A nanobody against a Paenibacillus sigma-70 region 2 domain protein

The chemical problem at this site was to cover a helical surface where aliphatic and aromatic side chains lay beside polar and charged ones, shielding the former without stranding the latter away from water. The target was an RNA polymerase sigma-70 region 2 domain-containing protein from Paenibacillus, possibly just one domain of it. Every structure and outcome here was computationally predicted, and none was tested by experiment.

Target sequence: MDTDELIELVRLHGKSIYGFCYKLTGNKEDTDDLYQETFLKAVKLRPKMDASRNPKAFLISIAIRLHDRRAFGRSAVSGCV

Starting nanobody: QVQLQESGGGLVQPGGSLRLSCAASGRTSDLYSDGWFRQAPGKGREFVASISWLLGLTDYTDSVKGRFTISRDNAKNTMYLQMNNLKPEDTATYYCARLDSMMVRREASSYDHWGQGTQVTVSS

Structure prediction before any mutation:
Amino acid sequence: MDTDELIELVRLHGKSIYGFCYKLTGNKEDTDDLYQETFLKAVKLRPKMDASRNPKAFLISIAIRLHDRRAFGRSAVSGCV
Amino acid sequence: QVQLQESGGGLVQPGGSLRLSCAASGRTSDLYSDGWFRQAPGKGREFVASISWLLGLTDYTDSVKGRFTISRDNAKNTMYLQMNNLKPEDTATYYCARLDSMMVRREASSYDHWGQGTQVTVSS
Repeated sequence: MDTDELIELVRLHGKSIYGFCYKLTGNKEDTDDLYQETFLKAVKLRPKMDASRNPKAFLISIAIRLHDRRAFGRSAVSGCV
Repeated sequence: QVQLQESGGGLVQPGGSLRLSCAASGRTSDLYSDGWFRQAPGKGREFVASISWLLGLTDYTDSVKGRFTISRDNAKNTMYLQMNNLKPEDTATYYCARLDSMMVRREASSYDHWGQGTQVTVSS
């Protein structure tokens, strides 16, 4: 994996993604965890993100998917936020 | 293989300050995070602070928030822990550690590389 490419991704989108993660979780500890897992997953899914031609939206979709897995694993939630 | 060496420990009065240094040599990866842990006699190793340099995340245990600050000097390949308003309960051997990952972790078992420790004693 190219470190310079990851640095640029974080530089361009990091603040926006962090803010979005905070909206989903509501506290620093859970936000920090979701934020770092989002970028870790993006590295693994790099070819799909490049193909999408919209890296910010792709990062947001990763964050939502990761957040939903946490919420579902803790309790079953349907039809709500 | 990275090697970590702590320095800057010593004896200080309550309310005093110390700055610990963690010099790294033998760098193997640009993707890493660093942490500080401490161990008092008869106790387990306690998380103090960590930082993901790539992600810009810092984490501090509650008892040191507002008093301790983690930082680095890239040119010297050295990380610092600035400790202000020191208290007797801060007395411990302090260790720096490096995790070969961009993530921050509180668990000592997650870290890949360790220094040998430096003693901090806060006593009147």

Residues are numbered sequentially along each chain, without an antibody numbering scheme. All replacements were in the binder, and each mutant was compared with the parent sequence, meaning the best design up to that point.

Mutant 1. The changes were leucine 55 to lysine and arginine 105 to threonine, and the predicted hold on the target was far looser. In CDR2, Leu55 had packed against the target's Val10, Tyr35, Gln36 and Phe39, with a backbone hydrogen bond to Tyr35. In CDR3, Arg105 had only grazed the target's Gln36 and Glu37. The mutant had no reliable pose. Burying lysine's charge was a plausible cost, though the two replacements could not be separated.

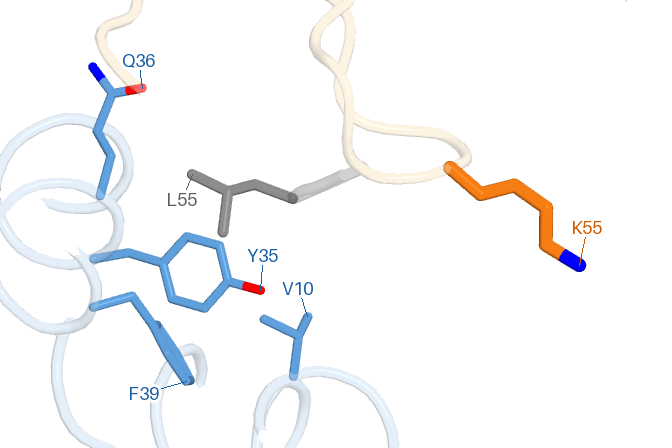
Leucine 55 to lysine, overlaid on the parent's pose by the target's Val10, Tyr35, Gln36 and Phe39, with the old side chain gray, the new one orange and target residues blue. Here and below, any dashes link polar atoms that lie close in one sampled model; the text follows the consensus of the predictions, so the two can differ.

Mutant 2. With aspartate 30 to phenylalanine applied, predicted binding was greatly reduced. Asp30, in CDR1, had rested against the target's Thr3, and the mutant could not be placed with confidence. A large ring may have suited this polar edge poorly, but that light contact hardly explained so large a loss.

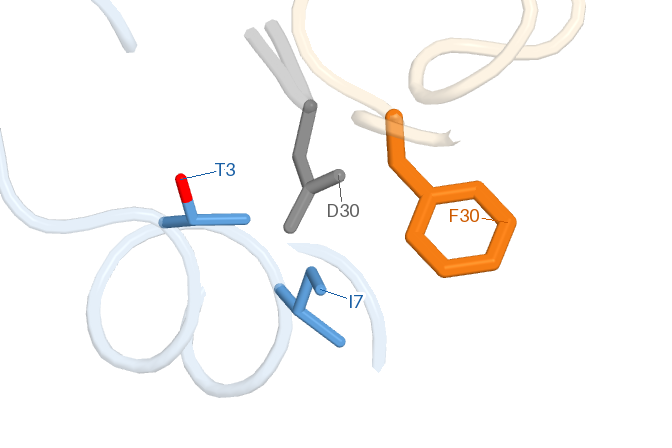
Aspartate 30 to phenylalanine beside the target's Thr3 and Ile7.

Mutant 3. In the model, arginine 105 to aspartate appeared to leave the binder worse at binding. Arginine's faint touch on the target's Gln36 and Glu37 gave way to no lasting contact, although the binder's Leu31 picked up the target's Thr3. The new negative charge was probably unwelcome near the target's acidic Asp33 and Glu37.

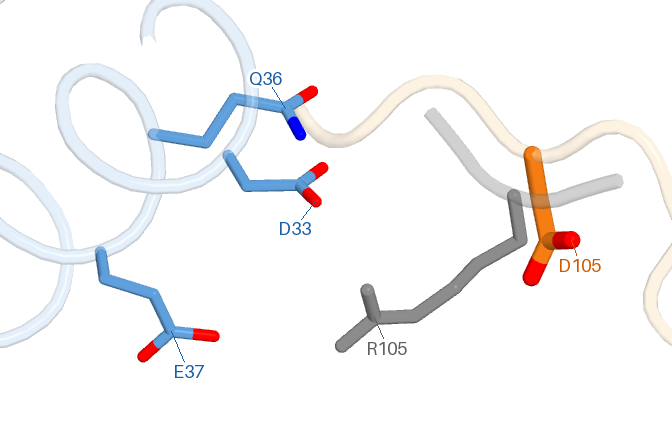
Arginine 105 to aspartate near the target's Asp33, Gln36 and Glu37.

Mutant 4. The variant combining threonine 58 to asparagine with methionine 102 to proline was predicted to perform worse than the parent sequence. Asn58 kept the backbone hydrogen bond to the target's Lys28. Met102 had covered the target's Phe39 and Leu40, whereas proline reached only Leu40. The binder's Leu55 also lost Phe39 while gaining Leu6, and its Leu54 gained Thr3. Uncovering Phe39 was a likely cost, though neither replacement was tested alone.

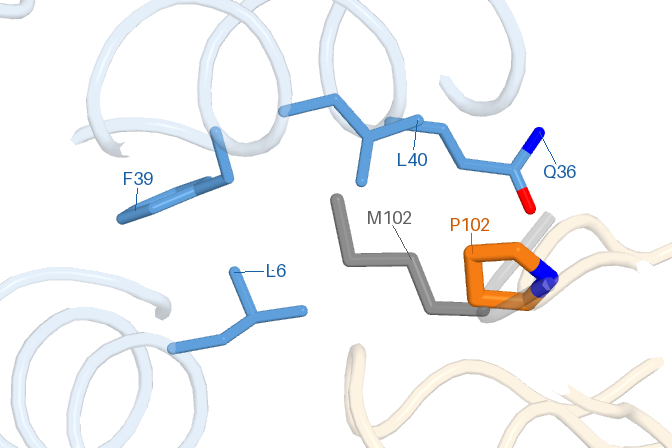
Methionine 102 to proline near the target's Leu6, Gln36, Phe39 and Leu40.

Mutant 5. For leucine 57 to tyrosine, computed affinity worsened sharply. This CDR2 leucine had lain against the target's Tyr18, Asp32, Tyr35 and Gln36, and no dependable pose emerged with tyrosine. The longer, rigid side chain may not have fitted beside the two target rings.

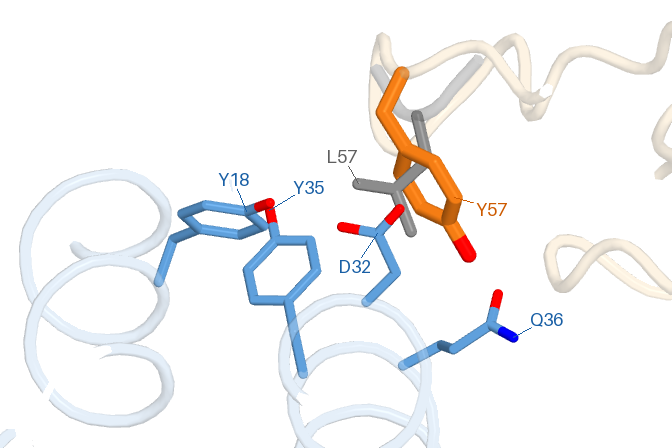
Leucine 57 to tyrosine, overlaid on the parent's pose by the target's Tyr18, Asp32, Tyr35 and Gln36.

Mutant 6. The binder bearing leucine 55 to proline was expected to stick far less well than the parent sequence. Leucine's packing from the target's Val10 to Phe39 gave way to an uncertain pose. Proline is shorter, restricts the backbone and lacks an amide hydrogen, any of which could have disturbed the loop.

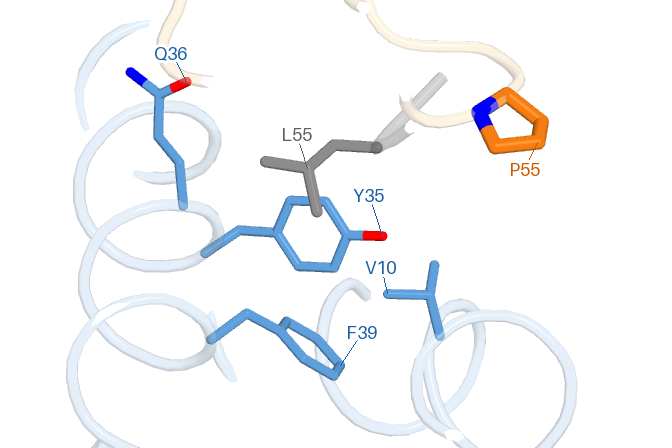
Leucine 55 to proline, overlaid on the parent's pose by the target's Val10, Tyr35, Gln36 and Phe39.

Mutant 7. The change was leucine 55 to phenylalanine, and the modelled hold was much looser. No trustworthy pose was found. Since both side chains are hydrophobic, the space among the target's Val10, Tyr35, Gln36 and Phe39 seemed to select for shape as well.

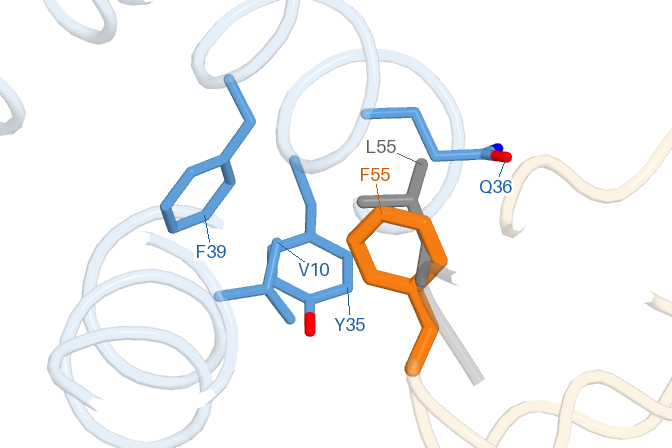
Leucine 55 to phenylalanine among the target's Val10, Tyr35, Gln36 and Phe39.

Mutant 8. With leucine 31 to isoleucine applied, predicted binding was enhanced, and this mutant became the parent sequence. The CDR1 residue traded packing on the target's Leu6 for packing on Thr3. Branching nearer the backbone may have suited that edge, but the exchange alone did not explain the gain.

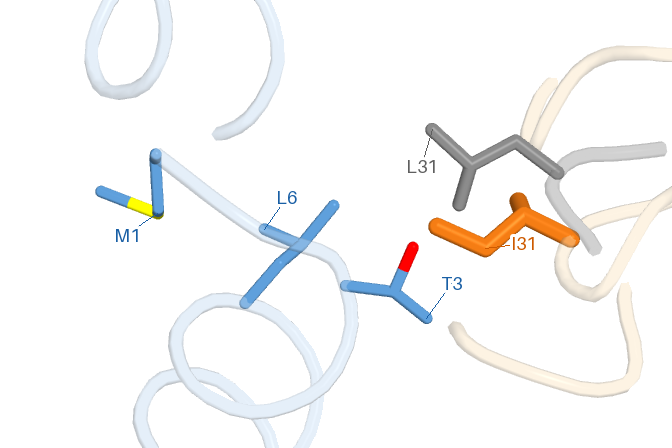
Leucine 31 to isoleucine beside the target's Met1, Thr3 and Leu6.

Mutant 9. In the model, leucine 54 to glutamine left the binder far worse at binding. Leu54, in CDR2, had spanned the target's Leu6, Ile7 and Val10. Glutamine retained only Leu6, and the binder's neighbouring Leu55 lost Val10 too. A polar amide was presumably a poor cover for this aliphatic patch.

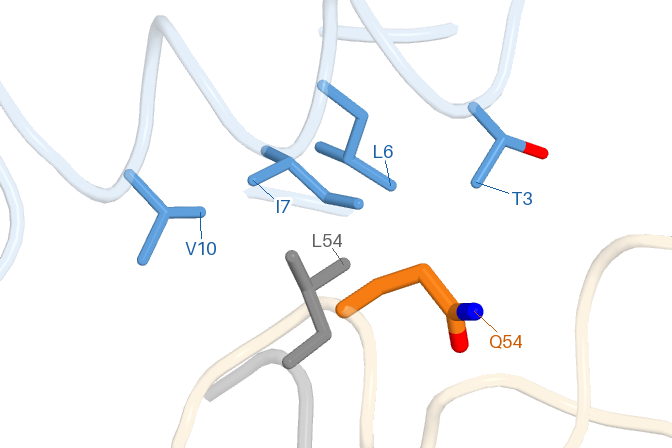
Leucine 54 to glutamine near the target's Thr3, Leu6, Ile7 and Val10.

Mutant 10. The variant combining leucine 55 to phenylalanine with arginine 105 to lysine was predicted to perform far below the parent sequence. Here Phe55 kept all of leucine's contacts, including the backbone hydrogen bond. However, the binder's Met102 lost the target's Phe39, and Lys105 made no persistent contact where arginine had brushed Gln36 and Glu37. The ring may have crowded Met102, and it had already fared badly alone in mutant 7.

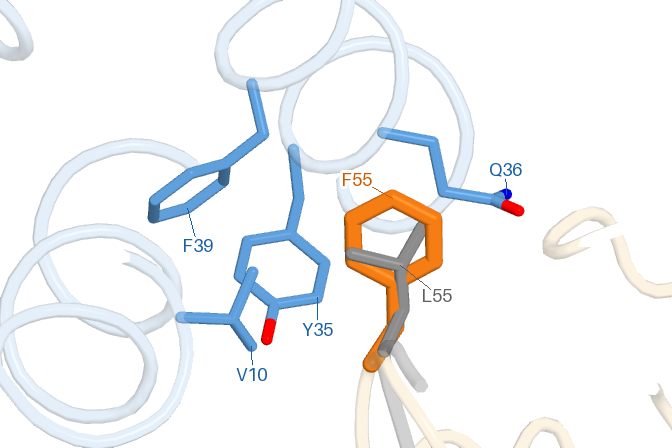
Leucine 55 to phenylalanine with the target's Val10, Tyr35, Gln36 and Phe39.

Mutant 11. For methionine 103 to isoleucine, computed affinity improved, and the replacement was carried forward alongside Ile31. In the parent sequence this CDR3 methionine had packed only on the target's Gln36, while isoleucine engaged Leu40 as well. A compact, less flexible side chain probably sat more steadily on the helix.

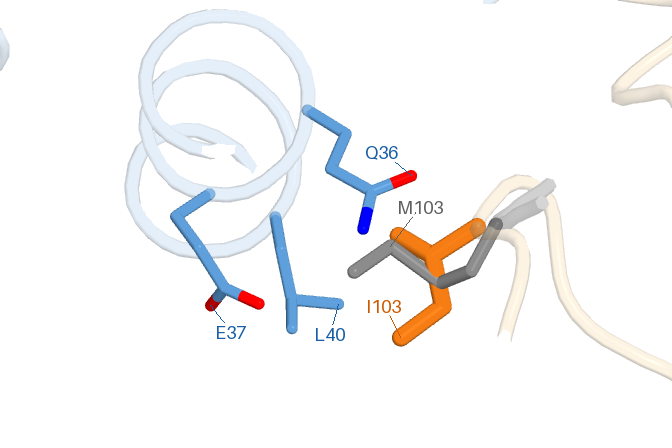
Methionine 103 to isoleucine against the target's Gln36, Glu37 and Leu40.

Mutant 12. The binder bearing leucine 55 to tyrosine and arginine 105 to isoleucine was expected to stick far less well than the parent sequence. In that parent, Leu55 still packed on the target's Val10, Tyr35, Gln36 and Phe39, and Arg105 now formed a salt bridge with Glu37. The mutant's placement was unresolved. The bulky ring, the lost charge pair or both could have been responsible.

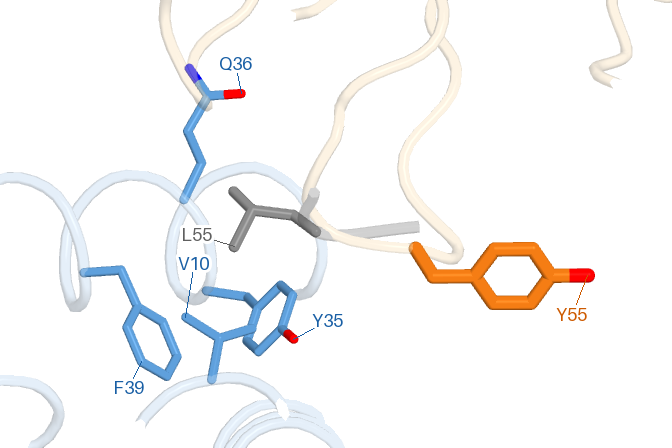
Leucine 55 to tyrosine among the target's Val10, Tyr35, Gln36 and Phe39.

Mutant 13. The change was methionine 102 to serine, and the predicted hold was far looser. Met102 had by then been covering the target's Leu6, Phe39 and Leu40, whereas serine merely skimmed Gln36. A short, polar side chain apparently left this hydrophobic hollow unfilled.

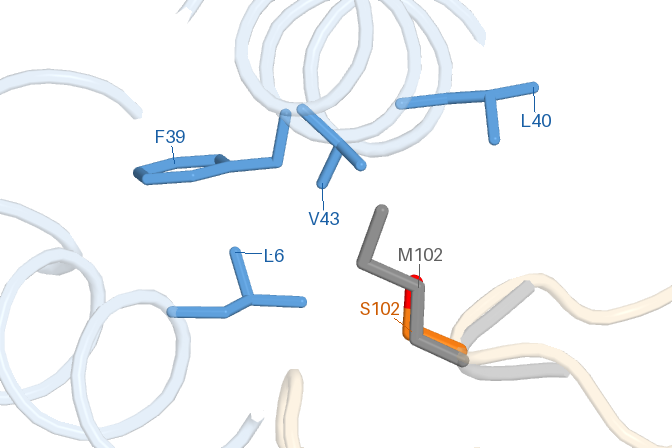
Methionine 102 to serine near the target's Leu6, Phe39, Leu40 and Val43.

Mutant 14. With leucine 55 to glutamate and isoleucine 103 to valine applied, predicted binding was greatly reduced. No credible pose remained to compare with Leu55's packing around the target's Val10 and Phe39, or Ile103's on Gln36 and Leu40. A carboxylate in largely nonpolar surroundings was the likelier burden, but valine's shorter reach may have contributed.

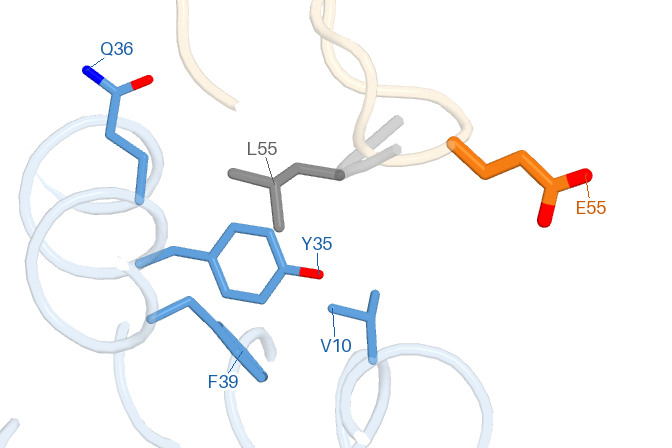
Leucine 55 to glutamate, overlaid on the parent's pose by the target's Val10, Tyr35, Gln36 and Phe39.

Mutant 15. In the model, methionine 102 to phenylalanine together with valine 104 to isoleucine left the binder better at binding, and both entered the parent sequence. Phe102 kept the target's Leu6, Phe39 and Leu40 and added Val43. Ile104 preserved the backbone hydrogen bond to Gln36, while the binder's Leu57 lost contact with that residue. Fuller coverage of the hollow was a plausible reason, but neither replacement could be credited alone.

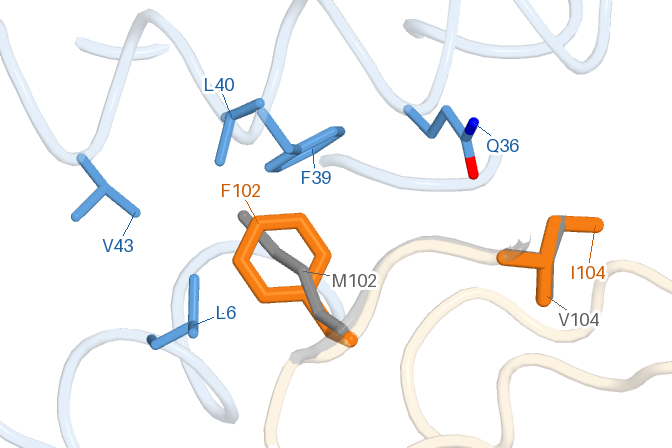
Methionine 102 to phenylalanine and valine 104 to isoleucine with the target's Leu6, Gln36, Phe39, Leu40 and Val43.

Mutant 16. The leucine 54 to serine variant was predicted to perform worse than the parent sequence. Packing on the target's Leu6, Ile7 and Val10 dwindled to glancing contact with Leu6 and Val10, and the binder's Leu55 lost Val10. Leu55 regained its backbone hydrogen bond to Tyr35, and the binder's Lys65 formed a salt bridge with the target's Glu29. These polar gains apparently did not repay the lost packing.

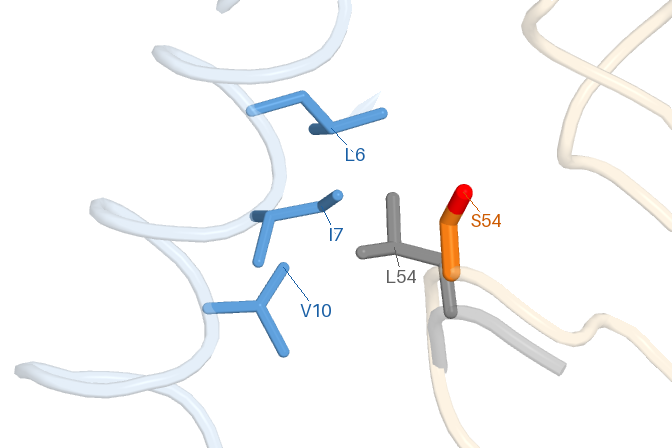
Leucine 54 to serine near the target's Leu6, Ile7 and Val10.

Mutant 17. For leucine 57 to methionine with isoleucine 104 to glutamine, computed affinity worsened. Met57 kept the target's Asp32 and Tyr35 but exchanged Tyr18 for Gln36. Gln104 retained the hydrogen bond to Gln36, which ran through the backbone. Losing Tyr18 may have mattered, though the two effects were not separated.

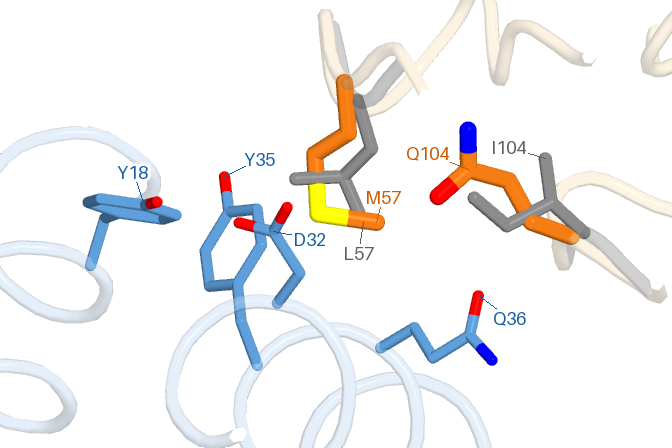
Leucine 57 to methionine and isoleucine 104 to glutamine with the target's Tyr18, Asp32, Tyr35 and Gln36.

Mutant 18. The binder bearing aspartate 30 to glycine and leucine 54 to methionine was expected to stick less well than the parent sequence. Glycine gave up aspartate's contact with the target's Thr3, and Met54 held Leu6 and Ile7 but not Val10. Either loss could have contributed.

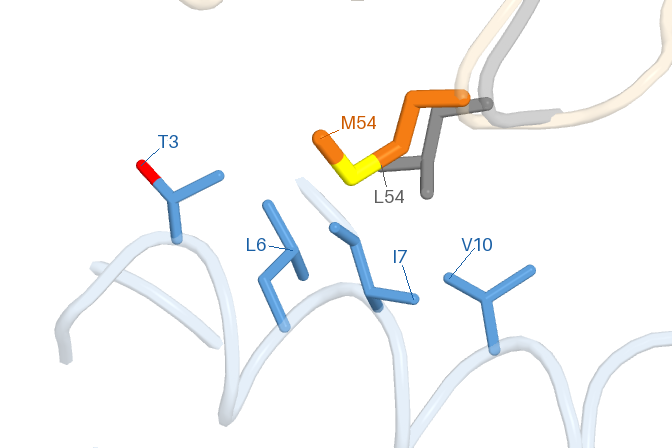
Leucine 54 to methionine near the target's Thr3, Leu6, Ile7 and Val10.

Mutant 19. The change was leucine 54 to phenylalanine, and the modelled hold was looser. The ring kept the target's Leu6 and Ile7 but reached Thr3 in place of Val10. Every replacement at this position had given up firm packing on Val10, suggesting that leucine's shape mattered along with its hydrophobicity.

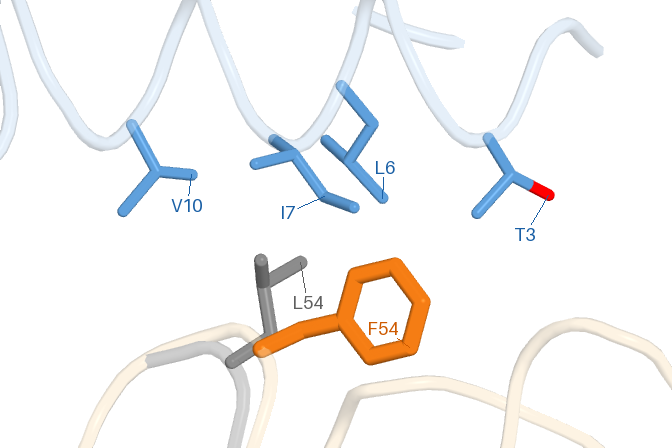
Leucine 54 to phenylalanine near the target's Thr3, Leu6, Ile7 and Val10.

The best design overall was mutant 15, which differed from the start by Ile31, Phe102, Ile103 and Ile104. It was predicted to bind far better than the starting nanobody, with a confidently modelled interface.

Final nanobody: QVQLQESGGGLVQPGGSLRLSCAASGRTSDIYSDGWFRQAPGKGREFVASISWLLGLTDYTDSVKGRFTISRDNAKNTMYLQMNNLKPEDTATYYCARLDSFIIRREASSYDHWGQGTQVTVSS

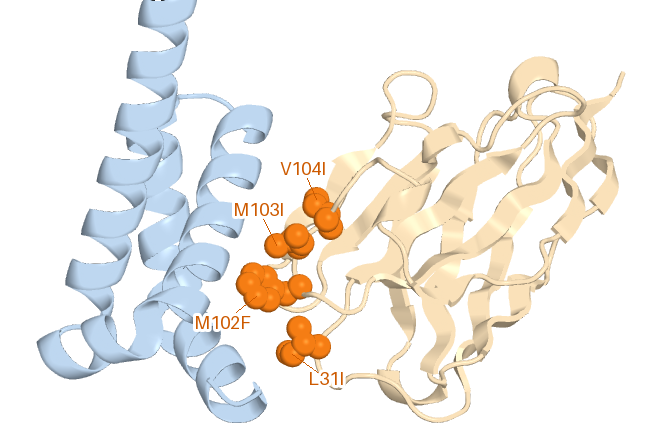
The final complex, with the target pale blue, the binder pale orange and side chains differing from the start as orange spheres.

For this target, the predictions favored closely fitted hydrophobic side chains in CDR2 and CDR3. The binder's Leu54 covered the target's Leu6, Ile7 and Val10, its Leu55 sat among Val10, Tyr35, Gln36 and Phe39, and its Leu57 met Tyr18, Asp32 and Tyr35. No mutant replacing any of these leucines matched its parent. Binder position 102 favored a large nonpolar residue over the target's Leu6, Phe39, Leu40 and Val43, with phenylalanine succeeding in the company of Ile104. Isoleucine was preferred at 103, against Gln36 and Leu40, and at 31, beside Thr3.

Around this core, the favored design kept Asp30 by the target's Thr3, backbone hydrogen bonds from binder positions 58 and 104 to Lys28 and Gln36, and Arg105 paired with Glu37. The predictions argued against rings at binder positions 30, 54, 55 and 57, polar side chains at 54 and 102, proline at 55 and an acid at 105. Charges at 55 and proline at 102 also looked unfavorable, though these were seen only in combination with other replacements.